Designing a minibinder against YhcF

The surface covered by the binder lies on YhcF, a GntR-family transcriptional regulator from Micrococcaceae. It combines nonpolar side chains, including a tryptophan, with flanking loops and charged residues.

Target: MKSPIPSWLSTSSLQEYAGPPVVQITSAVVDAINRADAASGDRLPPVRKLAEHLGVAVNTVAKAYKRLEDWELVEGRGRGGTVVSTDAFRLRDDVRRMAASLVRAANRAGIRVEELHSMVDAAHERQRDVASSTANGLESNTRSPKMRE

Starting binder, 94 residues: GLSEEKKEELRRRAKELAEEAFETVERREGVKISEEEKEEMRKALEEAVETFIETKDYEKLYDDFASSIKNKLSRFFFVVLFSPLLKLIKEVQQ

The two are predicted to dock like this:
Amino acid sequence: MKSPIPSWLSTSSLQEYAGPPVVQITSAVVDAINRADAASGDRLPPVRKLAEHLGVAVNTVAKAYKRLEDWELVEGRGRGGTVVSTDAFRLRDDVRRMAASLVRAANRAGIRVEELHSMVDAAHERQRDVASSTANGLESNTRSPKMRE
Amino acid sequence: GLSEEKKEELRRRAKELAEEAFETVERREGVKISEEEKEEMRKALEEAVETFIETKDYEKLYDDFASSIKNKLSRFFFVVLFSPLLKLIKEVQQ
């Protein structure tokens, strides 16, 4: 364990936030992630250490960390503590990974790239209609739509 | 509690924060949030603010936001918005 308590979790820093300590701790971690002061893979202070430092109950810090985990901003690793999620602000990387998986599945199925493009176009059209439409069951298509957003 | 003037200030500035949050998410993630998704998020924020005005319950505010998260995009919106909104609430109450 290196530096146990970052400055942005000090008592004075937390007073910048409204609400009870559980909300203040949550907000401070969110801000640190937004500012890149807490980066993907970084460890948060151990629950008991932070509680001692702030003079609050252990359960207060544990509750704040659980809420961050519920938002998928951190991951609990049991006795390994809590770390900032690798995917906290990487929506584009998720899309890239999903695209790679889609290409692999298409290759296994013998789907040519032109047909794959048509399938993606059709899925895009269904997404635009999702509020007012039922699912469209058509998958094999010899003619691709040319619509784009 | 808050005067009617301060309640209106909170409502107005919360809406401004939402628009700034949309821009931040779009710029940071390189995506466009649909107008339909923006309207859903605006409505969720408006309802959470009204509930907070009535109850002064910070944990309920958090719980309302958590329940409004439908996907990674809405999560990023509420993550960007959460801390500025709490700072605004503190400022308005002074």

The binder approaches mainly with helices 3 and 4, covering the target's Y17 to V23, W71 and the region around F89. All structures here are predicted, and every outcome is computed from their interfaces rather than measured. Each step mutates the template, meaning the best binder so far, and is compared with it.

1. E59S/Y62K, in helix 3, scores below the template. Binder E59 forms salt bridges with the target's K63 and R67, which serine loses. Y62 lies against the target's R67 and W71, whereas lysine leaves W71 and brings a positive charge near R67. Both mutations plausibly suit this basic patch poorly.

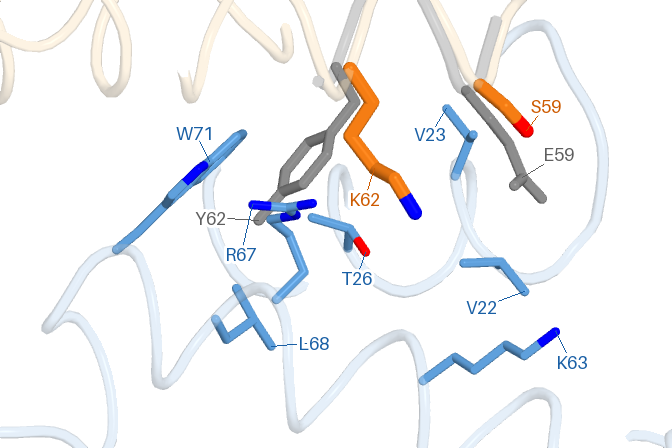
E59S/Y62K near the target's K63, R67 and W71, with old side chains gray, new ones orange and target residues blue. Here and below, any dashes link polar atoms that lie close in one sampled model; a bond that most other predictions lack is treated as absent in the text.

2. E29L/K90A scores level with the template, which stays. In helix 1, leucine keeps contact with the target's L91 but loses the glutamate's hydrogen bond to its backbone. In helix 4, alanine still touches the target's A18 but loses the lysine's bond to the Q15 backbone. Neither hydrogen bond appears essential here.

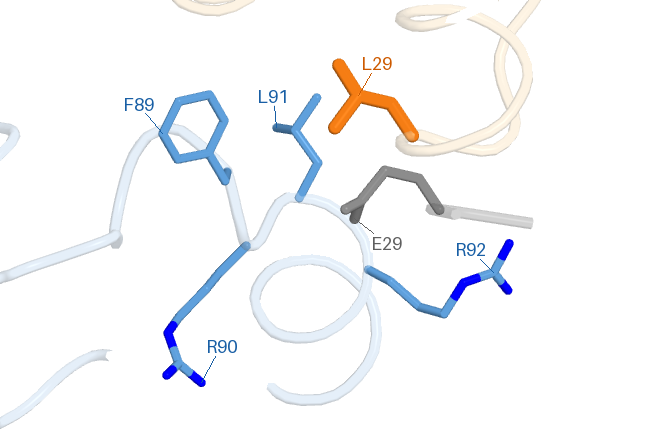
E29L beside the target's F89, R90, L91 and R92.

3. For F76I/V79E, in helix 4, the predicted effect is negative. F76 rests on the target's A88, F89 and L91, while isoleucine finds no lasting partner. Glutamate at 79 gains a salt bridge to the target's R90 but gives up valine's contact with W71. The new charge pair apparently cannot repay the lost nonpolar contact.

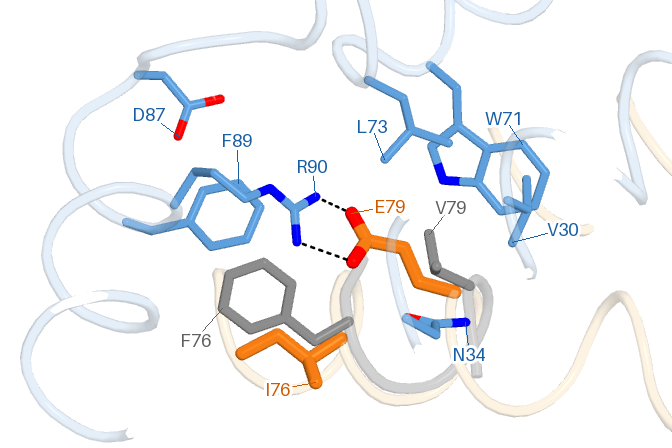
F76I/V79E near the target's W71, L73, F89 and R90.

4. V80G scores far above the template and is carried forward. Valine, in helix 4, only grazes the target's N34, and glycine only grazes F89. Nearby, however, binder F82 gains contact with the target's V23, and S83 trades a hydrogen bond to D31 for one to the S27 backbone. Removing the side chain may let the helix settle more snugly.

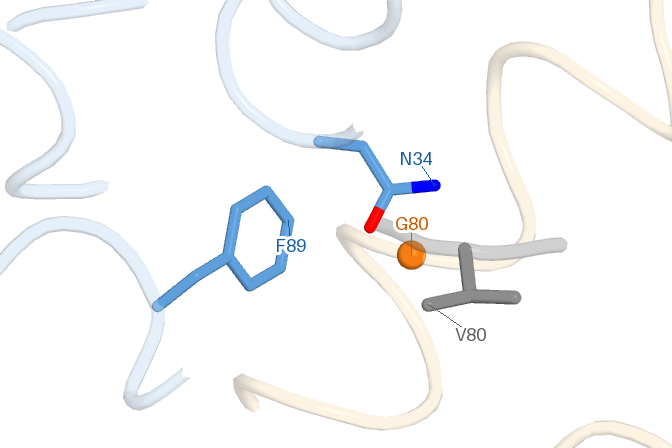
V80G with the target's N34 and F89.

5. R75K/K87E, in helix 4, has a strongly negative predicted effect. Lysine at 75 preserves the salt bridge to the target's E72. K87, however, pairs with the target's E16 and D31 and touches Y17, and glutamate loses all of this. The binder shifts position. Charge reversal beside acidic residues is a likely cause, although the mutations are not separated.

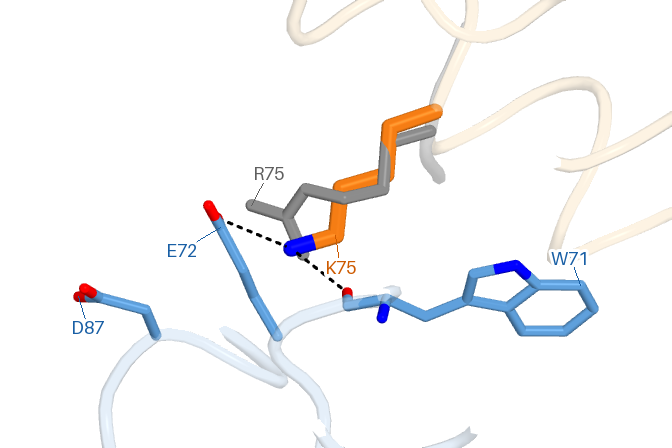
R75K near the target's W71, E72 and D87.

6. E29R/K87R scores above the template and replaces it. Position 29 moves its contact from the target's R90 to L91. Arginine at 87 keeps the lysine's partners on the target: E16, D31 and Y17. Its broad guanidinium group may engage them better, but the contacts alone do not explain the gain.

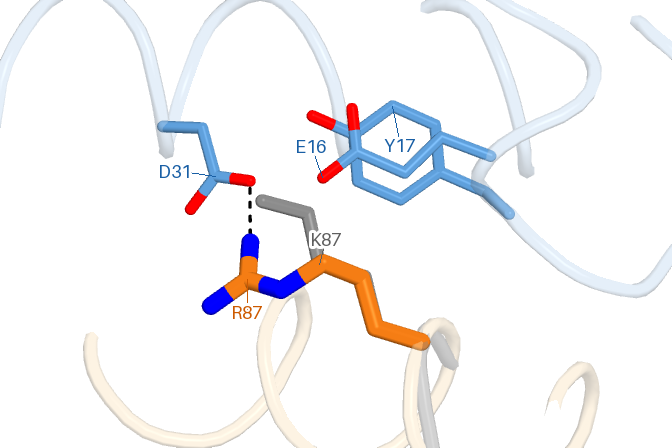
K87R with the target's E16, Y17 and D31, the old binder overlaid on the new pose.

7. The predicted effect of S83G/L86H is positive, and both helix 4 mutations join the template. Glycine gives up serine's hydrogen bond to the target's S27 backbone and only brushes the surface. Histidine keeps leucine's contacts with the target's Y17 and V23, and the main-chain hydrogen bond to A18 persists. No bond is added at either position, so a better steric fit is one possible reading.

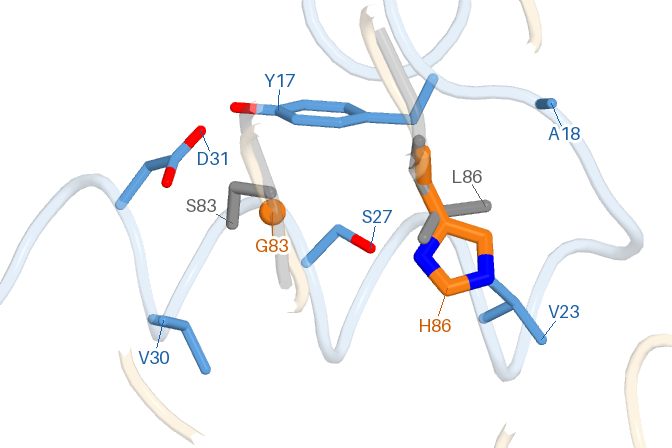
S83G/L86H among the target's Y17, A18, V23, S27 and D31.

8. H86F scores far below the template. Phenylalanine touches the same target residues, Y17 and V23, and retains the main-chain bond to A18. Only a distant contact, between binder R29 and target R90, disappears. This hardly explains so large a drop, though the site may dislike a bigger, wholly nonpolar ring.

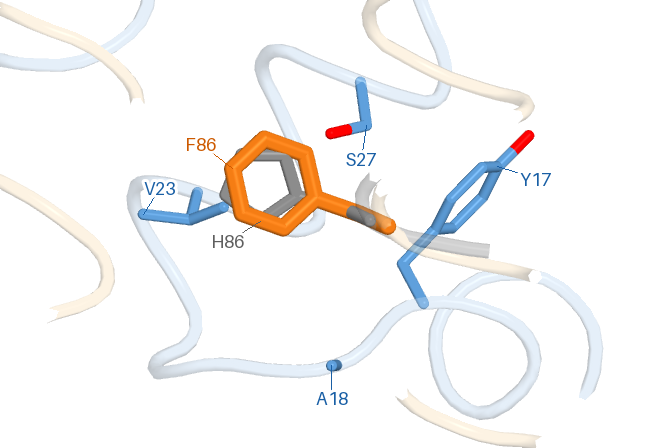
H86F beside the target's Y17, A18, V23 and S27.

9. With Y58K/F76Y, the predicted effect is strongly negative. In the template, Y58 of helix 3 covers the target's A18, G19 and P20, while F76 meets its F89 and R90. The mutant cannot be placed reliably, so its contacts are unknown. Losing one ring or adding a hydroxyl to the other could be responsible.

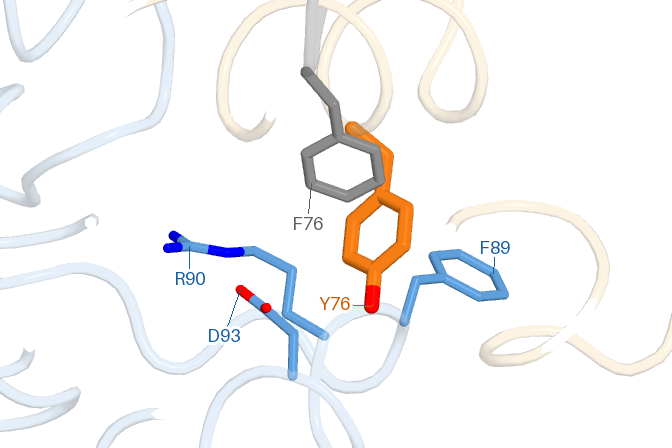
F76Y near the target's F89, R90 and D93.

10. R29E has a neutral predicted effect, and R29 stays. Glutamate removes the like-charge pairing with the target's R90 and hydrogen-bonds to the backbone of L91 and R92, yet brings no benefit. Position 29 seems tolerant, which suggests that K87R supplied the gain in step 6.

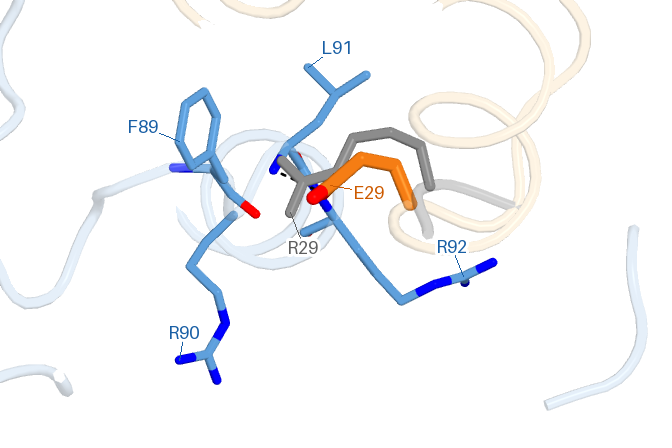
R29E with the target's F89 to R92, the old binder overlaid on the new pose.

11. R75K/V92I scores well below the template, a large loss. Lysine keeps the salt bridge to the target's E72, and position 92 in helix 4 has no stable target contact with either side chain. Yet the binder shifts, with V79 leaving the target's W71 and F82 leaving V23. The mutated residues' own contacts do not account for this.

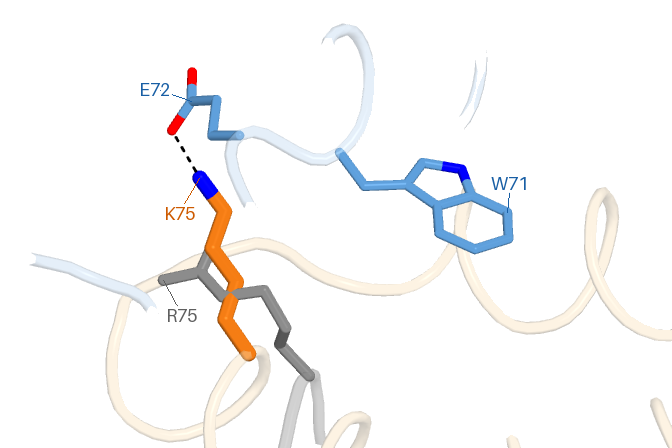
R75K beside the target's W71 and E72.

12. R29E/E37I has a negative predicted effect. E29 again lies against the target's R90 and L91, while position 37 in helix 2 stays off the interface. Since R29E alone is neutral, E37I is the likelier cause, perhaps through the binder's own structure.

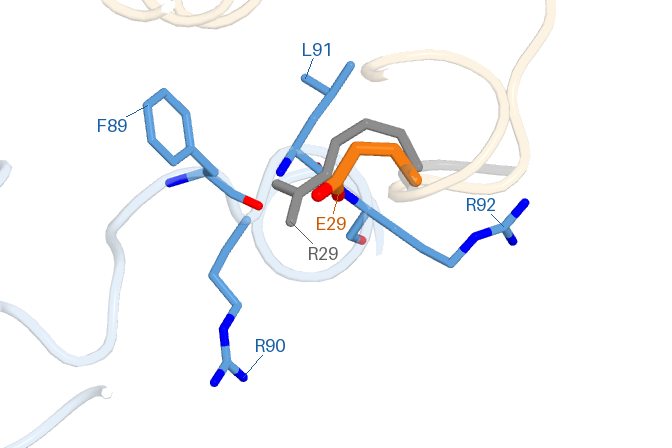
R29E near the target's R90, L91 and R92, with the old binder superimposed on the new pose.

13. R75K/F76M scores about even with the template, which is retained. Lysine still pairs with the target's E72, and methionine, flexible and nonpolar, takes over phenylalanine's contacts with F89 and R90. R75K can therefore be tolerated, pointing toward its companion mutations, or the combinations, in steps 5 and 11.

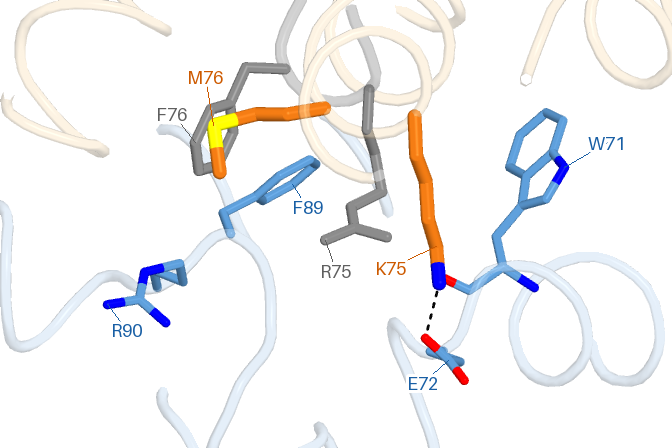
R75K/F76M with the target's W71, E72, F89 and R90.

14. Y62Q/S74Q scores below the template. Glutamine at 62 keeps tyrosine's contact with the target's W71 and adds hydrogen bonds to T26 and R67, while position 74 in helix 4 has no persistent partner. Meanwhile, binder F82 loses the target's V23, T26 and S27. The added polar bonds may not make up for that lost aromatic contact.

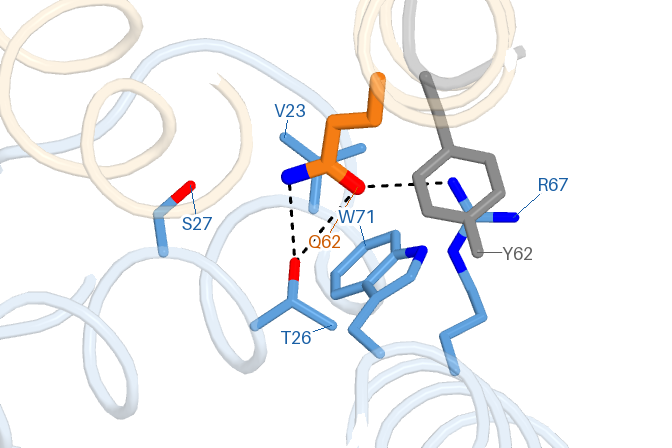
Y62Q among the target's V23, T26, S27, R67 and W71.

15. For F76K, the predicted effect is strongly negative. Lysine leaves the target's F89 and R90 for L73, the binder moves, and its Y58 loses the target's A18 and G19. A positive charge seems poorly suited to a site formed by an aromatic ring and an arginine.

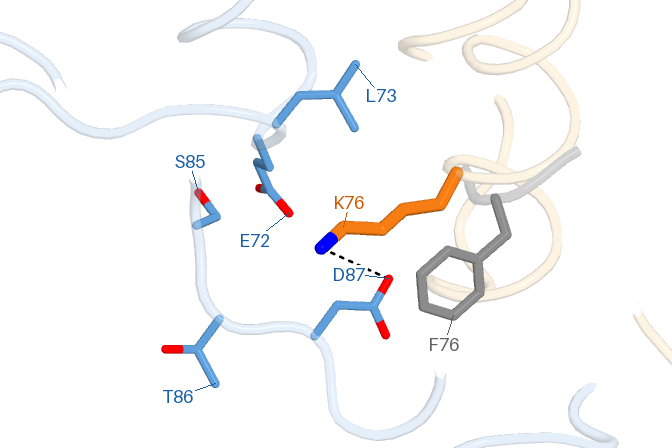
F76K near the target's E72, L73 and D87, the old binder overlaid on the new pose.

The best design is the template from step 7, carrying E29R/V80G/S83G/L86H/K87R. It scores far above the starting binder, and its interface is predicted with confidence.

Final binder: GLSEEKKEELRRRAKELAEEAFETVERRRGVKISEEEKEEMRKALEEAVETFIETKDYEKLYDDFASSIKNKLSRFFFVGLFGPLHRLIKEVQQ

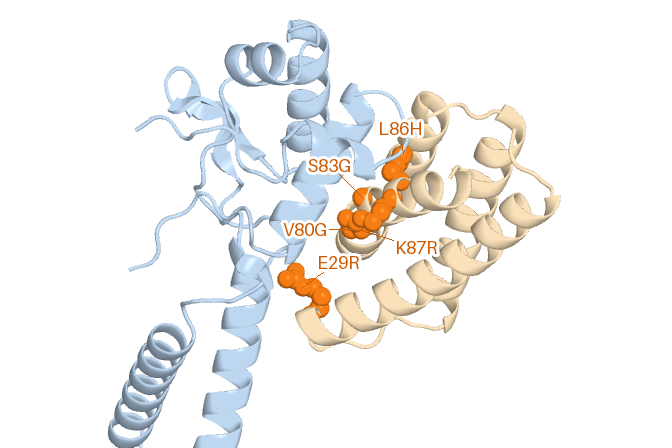
The final complex, with the target pale blue, the binder pale orange and side chains that differ from the start as orange spheres.

The predictions favor a helix 4 with nonpolar side chains gripping the target and little bulk between them. Binder V79 and F82 meet the target's W71, and F82 also covers V23, T26 and S27. Position 76 suits phenylalanine, or apparently methionine, against the target's F89 and R90. Glycine is favored at 80, as is the pairing of G83 with H86.

Around this core, the models favor matching charges: binder R87 by the target's D31, a positive residue at 75 by E72, and E59 by K63 and R67. They also support keeping tyrosines at binder positions 58, over the target's A18 to P20, and 62, against R67 and W71, although these and E59 are tested only in double mutants. Position 29 is permissive.

The predictions most clearly disfavor lysine at 76 and phenylalanine at 86, with paired mutations also arguing against glutamate at 79 or 87. New polar bonds are not expected to help binding when they come at the cost of nonpolar contact.